# Side-chain substitutions in a minibinder against an IrrE N-terminal-like protein

The surface this binder covers is a patch of β-strands and adjoining loops, where hydrophobic and aromatic side chains lie beside acidic ones. It belongs to an IrrE N-terminal-like domain-containing protein from Eubacteriales.

Target: MFDLSQFYSYCQKNAVDVIPYIDMPSAGATIRDGEDLAIFLDIRAITTLRQLKGICLHELGHAATGALHKVSSPYETVGRSEYRANRWAAQQYLTVEAFYEAFDAGCRDPWELAEYFDLPEQDIKNALSYWTERRGIEFGLG

Starting design, a 93-residue minibinder: SKISKRSTLLLLMRVIKAFRPQREEAAKGGEEGKKRLKELAEEIQIALAAVQEIVKEINEKGGDEVVDLSDEELNALAAKVFARFREKMAARQ

Predicted starting complex, target first:
Amino acid sequence: MFDLSQFYSYCQKNAVDVIPYIDMPSAGATIRDGEDLAIFLDIRAITTLRQLKGICLHELGHAATGALHKVSSPYETVGRSEYRANRWAAQQYLTVEAFYEAFDAGCRDPWELAEYFDLPEQDIKNALSYWTERRGIEFGLG
Amino acid sequence: SKISKRSTLLLLMRVIKAFRPQREEAAKGGEEGKKRLKELAEEIQIALAAVQEIVKEINEKGGDEVVDLSDEELNALAAKVFARFREKMAARQ
Repeated sequence: MFDLSQFYSYCQKNAVDVIPYIDMPSAGATIRDGEDLAIFLDIRAITTLRQLKGICLHELGHAATGALHKVSSPYETVGRSEYRANRWAAQQYLTVEAFYEAFDAGCRDPWELAEYFDLPEQDIKNALSYWTERRGIEFGLG
Repeated sequence: SKISKRSTLLLLMRVIKAFRPQREEAAKGGEEGKKRLKELAEEIQIALAAVQEIVKEINEKGGDEVVDLSDEELNALAAKVFARFREKMAARQ
């Protein structure tokens, strides 16, 4: 299960600066300058711990995939970058096994899963979409 | 012209990066190193305030068009930030 201690540990191990800022285009942004990576967090836009965890997980996905992939393709788009970040988060923290553990705990609907994982519902929906639409996993059909 | 939000974030990264050698040296040094790291954190906040002031000044003087800064422009602007930072540090004495 993802928590903020894992986020900070990853950033420290991988030399990713975490920078609080304000007046950003979005609540989080991962920026590269040469070999350097930073995750910016908009301290005015983030109002709950659950929101913070979701943003941190998503930005960690950008940092991790940016460190592992060439970004020089002329066909790279915003949607492709978001897909890669969402895929990474699902593969690392919102796994098929993690979802079945949540189902065994009685959590089935996205809002129940959001409570179980303590993450925003949208992050849950993104992970479910990855597993069902891209990997063909059929949850709960018996 | 106004500086894009992306270029402002890149400027912040460069300003923070300039403290890396001092932070690495302080990290080697036990109790004295920990004291120095706390001092550097305060100095970094002053440098970030200088970034905000200079970006605001440029944006207030410029037109409404938003532009990204080149690598050379970012480096030049970082130099201006550090000149302002040194003035702020001198004023604290």

All structures and binding outcomes here come from computation, and none from measurement. Each mutant is made from, and compared with, the current lead: the best design so far, initially the starting one.

## 1. R20I

Binder Arg20, in helix 1, forms salt bridges with target Asp17 and Asp36. Is R20I a substitution I would regret ordering?

Probably; predicted binding gets worse. Ile20 cannot be placed reliably, but the likely cost is the loss of a positive charge beside these aspartates.

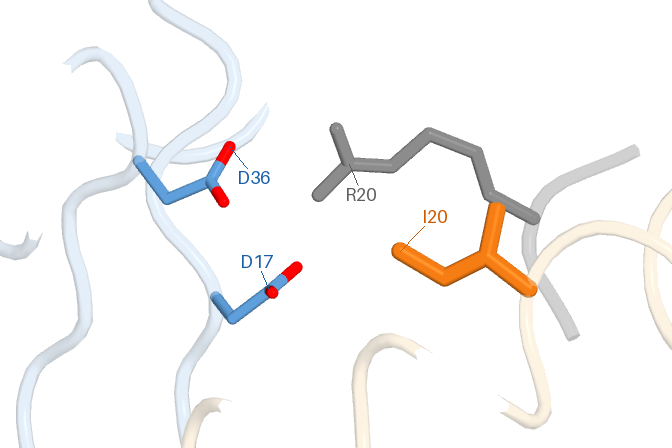
R20I with target Asp17 and Asp36; close-ups show the old side chain in gray, the new in orange and target residues in blue. Each close-up shows one of several predicted models, with close polar atoms joined by dashes; the discussion ignores those that don't recur across predictions.

## 2. M13F

Binder Met13, in helix 1, lies against target Ile31, Asp33, Asp36, Leu37, Ala38 and Phe40. Is M13F bad news for binding?

No, the prediction is good news, and this mutant becomes the current lead. Phe13 trades Ile31 for target Asp17 and keeps the other contacts. Target Asp33 also gains packing from binder Arg14 and a salt bridge from binder Lys17. The broad, rigid ring may seat the helix better on the strands.

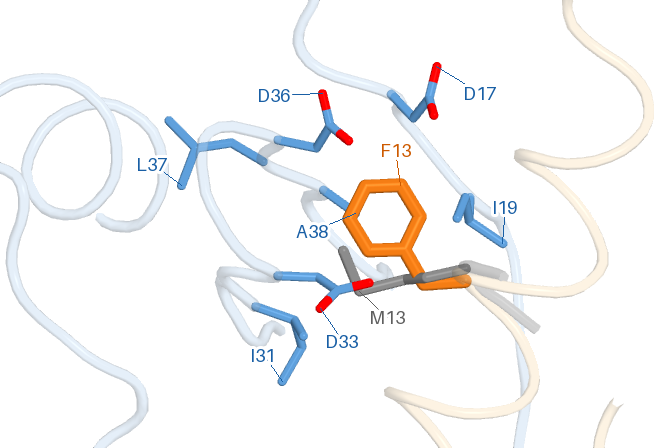
M13F with target Asp17, Ile31, Asp33, Asp36, Leu37 and Ala38.

## 3. F13L

Binder Phe13 now spans target Asp17, Asp33, Asp36, Leu37, Ala38 and Phe40. Does F13L do anything to binding?

Yes, it weakens predicted binding, so Phe13 stays. Leu13 reaches only target Ala38, and a new salt bridge from binder Arg23 to target Asp17 does not compensate. Leucine is hydrophobic but apparently lacks the reach of methionine or phenylalanine.

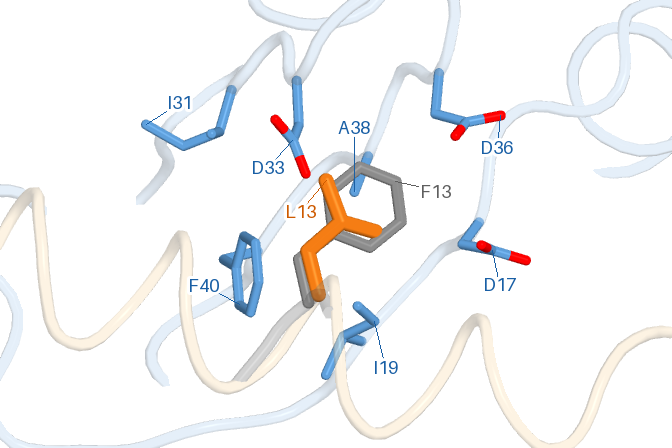
F13L with target Asp17, Asp33, Asp36, Ala38 and Phe40.

## 4. R6T

Binder Arg6, early in helix 1, has no lasting contact with the target. Would R6T make binding worse or better?

Neither, by prediction, and the current lead stands. Thr6 only grazes target Ile31, and removing the arginine probably sacrifices little.

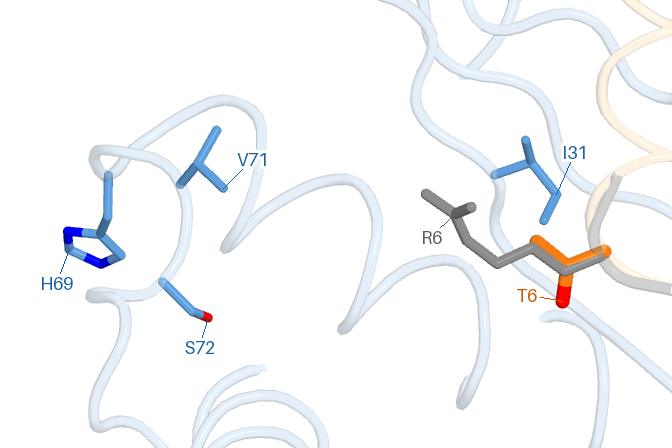
R6T with target Ile31, His69, Val71 and Ser72.

## 5. R6Q

R6Q replaces the same unengaged binder arginine with an uncharged amide. Is its effect on affinity enhancing, neutral or detrimental?

Neutral, as modelled, so Arg6 remains. Gln6 also just brushes target Ile31, suggesting that a longer polar side chain finds no more to hold than threonine does.

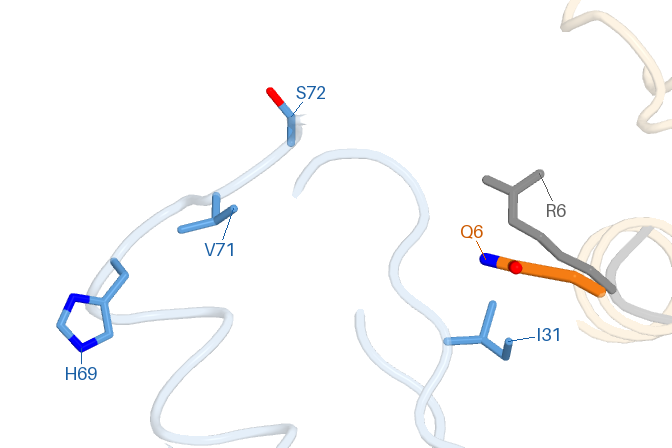
R6Q with target Ile31, His69, Val71 and Ser72.

## 6. L12F

Binder Leu12, in helix 1, rests on target Tyr21 and Phe40. True or false: L12F would boost affinity?

False; predicted affinity stays about level, and the substitution is set aside. Phe12 keeps Phe40 but loses Tyr21, and binder Lys5 loses its salt bridge to target Asp23. Extra bulk seems to offer nothing here, even beside aromatic partners.

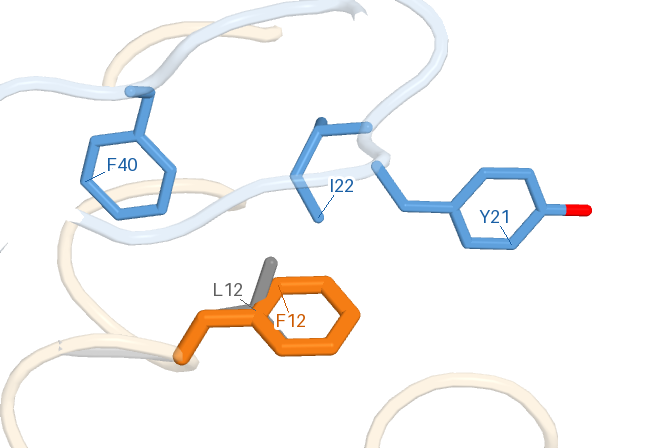
L12F with target Tyr21, Ile22 and Phe40.

## 7. R6K

R6K preserves the charge of binder Arg6, which has no stable partner on the target. Would I regret ordering it?

Not really; expected binding is essentially unchanged, and the current lead stands. Lys6 skims target Pro74 and Tyr75. Charged or not, this position appears peripheral.

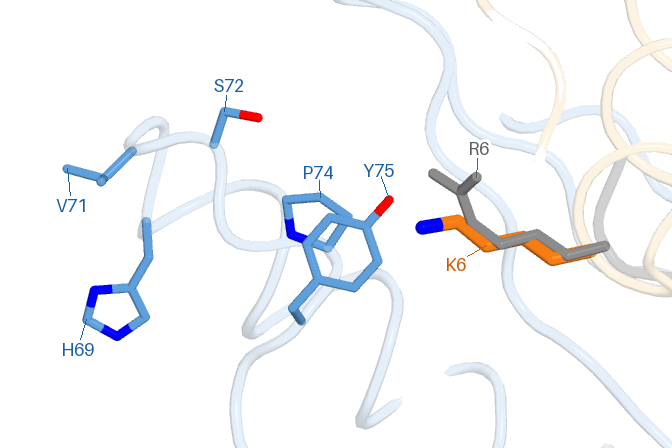
R6K with target His69, Val71, Ser72, Pro74 and Tyr75.

## 8. Q52A

Binder Gln52, in helix 2, touches target Tyr21 only lightly in the current lead. Is Q52A bad news for binding?

No, the prediction is neither good nor bad, and Gln52 stays. Ala52 makes no persistent contact, so the glutamine's light touch probably contributes little.

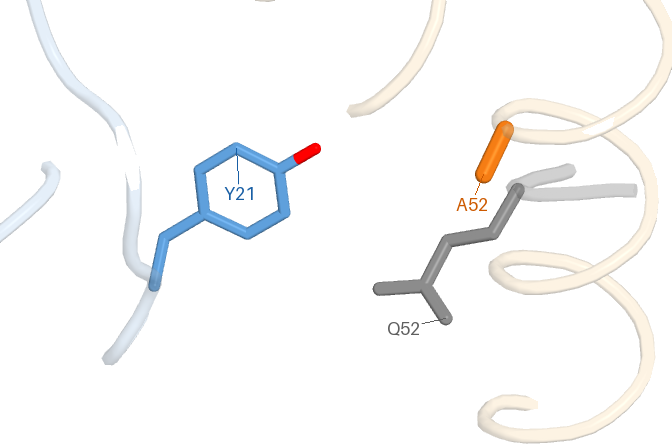
Q52A with target Tyr21.

## 9. K17H

Binder Lys17, in helix 1, lies against target Asp33 and Asp36 and forms salt bridges with both. Does K17H affect binding at all?

Yes, computed binding weakens, so Lys17 is retained. His17 still meets Asp36 but bridges neither aspartate, plausibly because it is shorter and mostly uncharged. Salt bridges from binder Lys5 to target Asp23 and from binder Arg20 to target Asp36 also disappear.

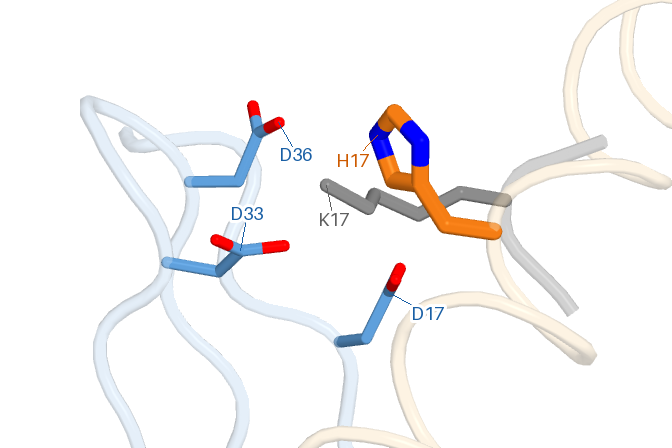
K17H with target Asp17, Asp33 and Asp36.

## 10. R14I

Binder Arg14, in helix 1, presses against target Asp33 and pairs with its charge. Would R14I make the binder better or worse?

Worse, according to the prediction, and Arg14 stays. Ile14 hardly reaches Asp33, and a branched hydrocarbon presumably cannot replace the attraction to a carboxylate.

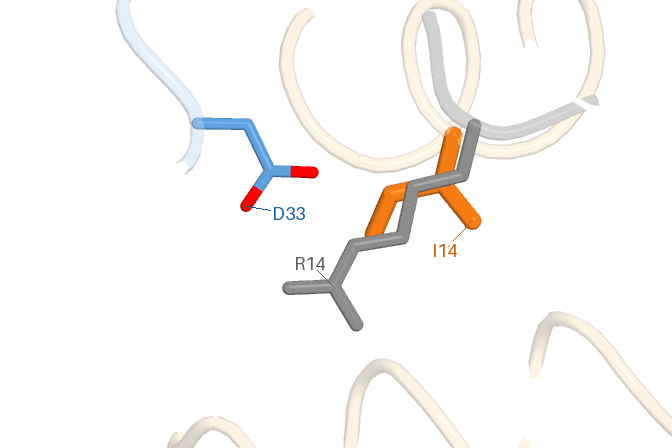
R14I with target Asp33.

## 11. Q52N

Q52N shortens binder Gln52, which grazes target Tyr21, while keeping its amide. Is this enhancing, neutral or detrimental?

Neutral for predicted affinity, so the current lead stands. Asn52 forms a hydrogen bond with Tyr21, which may do little more than replace hydrogen bonds to water.

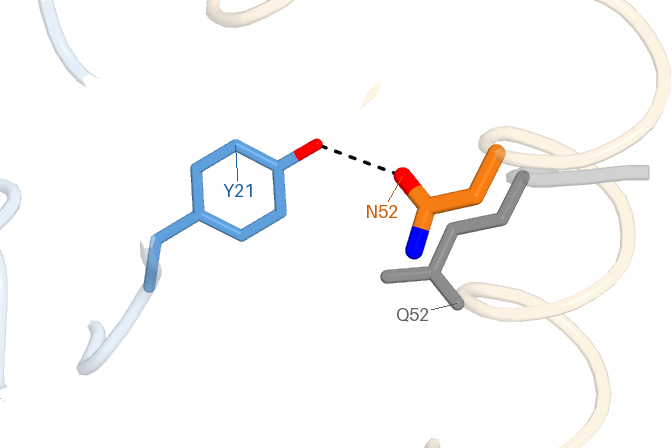
Q52N with target Tyr21.

## 12. L9G

Binder Leu9, in helix 1, nestles among target Tyr21, Ile31 and Phe40. True or false: L9G would raise affinity?

False; modelled affinity goes down, and Leu9 is kept. Gly9 has only faint contact with Ile31 and Phe40, and binder Lys5 loses its salt bridge to target Asp23. Glycine probably leaves this hydrophobic patch poorly covered and may also loosen the helix.

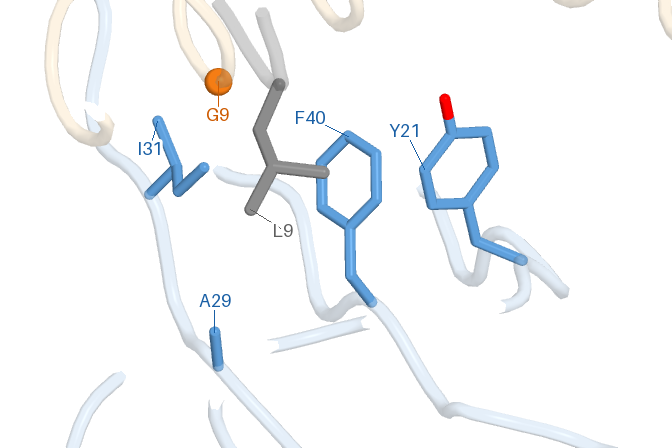
L9G with target Tyr21, Ala29, Ile31 and Phe40.

## 13. F13K

Binder Phe13 contacts target Leu37, Ala38 and Phe40 as well as the acidic Asp17, Asp33 and Asp36. Is F13K an order I would regret?

Very probably; predicted binding gets far worse, and Phe13 stays. The placement of Lys13 is uncertain, so contacts cannot explain the drop. Burying a charge on hydrophobic surface may cost more than the nearby aspartates repay.

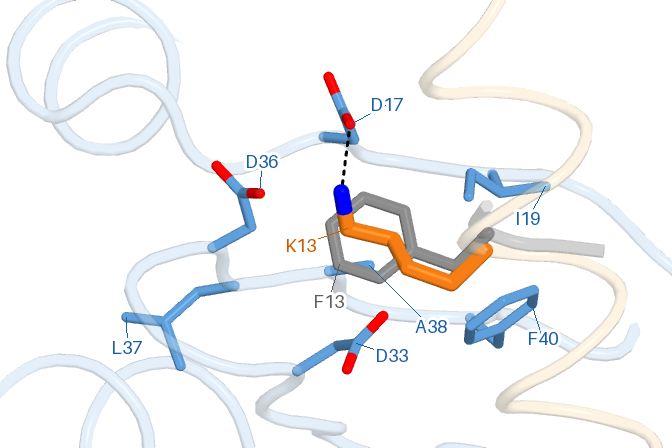
F13K with target Asp17, Asp33, Asp36, Leu37, Ala38 and Phe40.

## 14. I16V

Binder Ile16, in helix 1, sits against target Ile19. Is I16V bad news for binding?

No, it is good news for predicted binding, and this mutant becomes the current lead. Val16 still meets Ile19, while binder Arg23 gains a salt bridge to target Asp17. The smaller side chain may let the helix settle more favorably, though its own contacts do not show why.

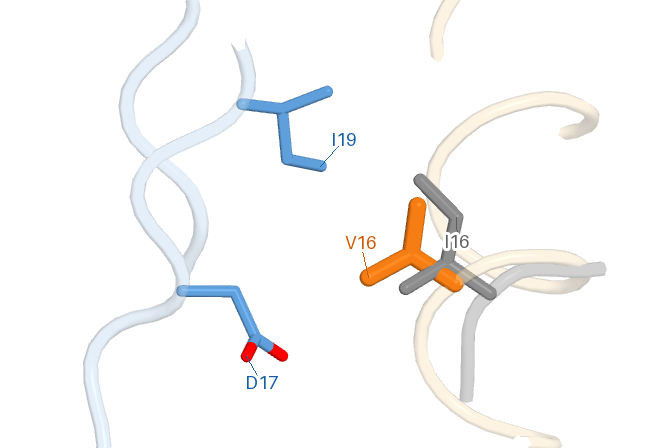
I16V with target Asp17 and Ile19.

## 15. Q52A

With Val16 in place, binder Gln52 rests more fully on target Tyr21. Does Q52A do anything in this setting?

Not really; it is predicted to be neutral, and Gln52 remains. Ala52 again has no stable contact, suggesting that even this closer packing is dispensable.

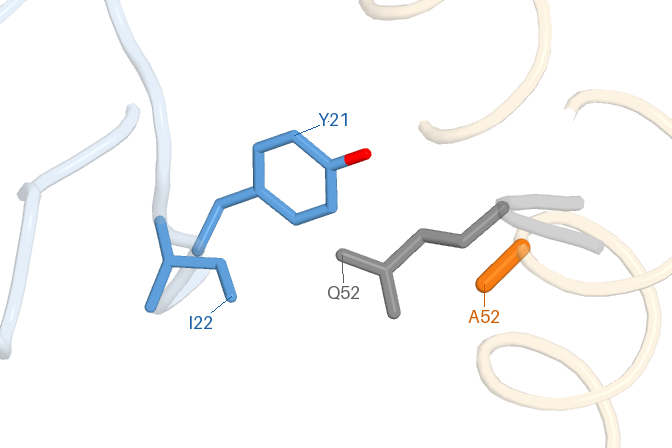
Q52A with target Tyr21 and Ile22.

## 16. Q45R

Binder Gln45, in helix 2, just brushes target Pro20. Would Q45R make binding worse or better?

Neither, as computed, so the current lead stands. Arg45 finds no lasting partner on the target, and added positive charge probably helps little without an acid to pair with.

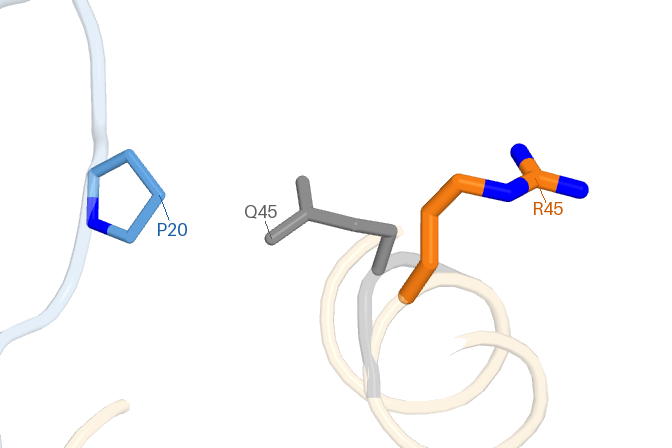
Q45R with target Pro20.

## 17. R23Y

Binder Arg23, in helix 1, now forms a salt bridge with target Asp17. Is R23Y enhancing, neutral or detrimental?

Detrimental to predicted affinity, so Arg23 is kept. Tyr23 has no consistent hold on the target, which suggests that the charge pair contributes.

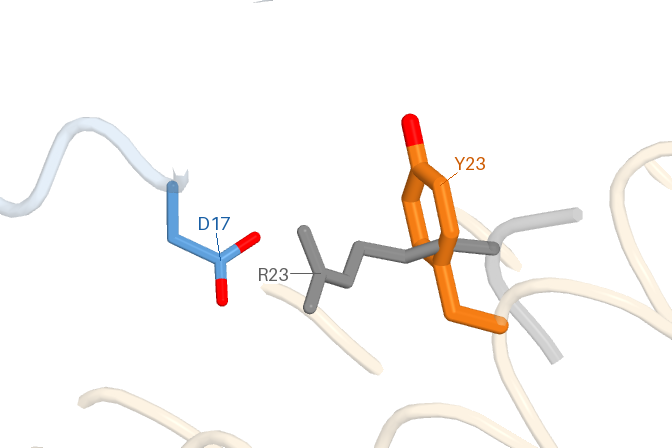
R23Y with target Asp17.

## 18. L12A

Binder Leu12 still lies on target Tyr21 and Phe40. True or false: L12A would boost affinity?

True; predicted affinity goes up, and this mutant becomes the current lead. Ala12 keeps both aromatic partners. In helix 2, binder Leu48 now meets target Tyr21, and binder Gln52 packs against target Ile22 and hydrogen-bonds to its backbone, although binder Leu10 in helix 1 loses target Ile31. A small residue at position 12 probably lets helix 2 approach in a way that leucine and phenylalanine do not.

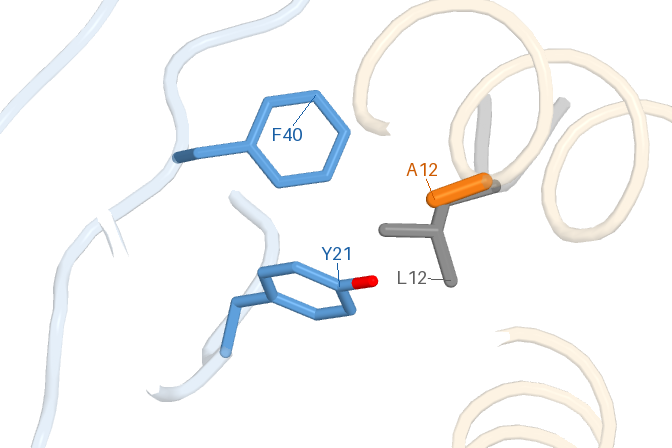
L12A with target Tyr21 and Phe40.

## What this target wants from a binder

The best design overall carries M13F+I16V+L12A and is predicted to bind far better than the start, with a confidently modelled interface.

Final design: SKISKRSTLLLAFRVVKAFRPQREEAAKGGEEGKKRLKELAEEIQIALAAVQEIVKEINEKGGDEVVDLSDEELNALAAKVFARFREKMAARQ

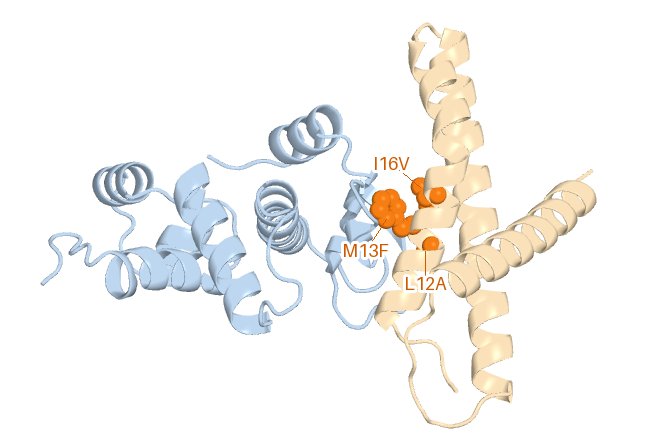
The whole final complex, with the target in pale blue, the binder in pale orange and the side chains of M13F+I16V+L12A as orange spheres.

The predictions favor an interface carried by binder helix 1, with hydrophobic side chains sized to their sites. Leu9 covers target Tyr21, Ile31 and Phe40, and the broad ring of Phe13 covers the strands around target Ala38. Smaller residues do better nearby: binder Ala12 against target Tyr21 and Phe40, and binder Val16 against target Ile19.

They also favor long, positive side chains along the acidic border, where binder Arg14, Lys17, Arg20 and Arg23 between them pair with target Asp17, Asp33 and Asp36. Binder positions 6, 45 and 52 tolerate the substitutions tried, though all were tested before L12A increased the involvement of helix 2.

The predictions argue against replacing those paired charges with neutral residues, stripping position 9 to glycine, or putting leucine or, above all, lysine at position 13.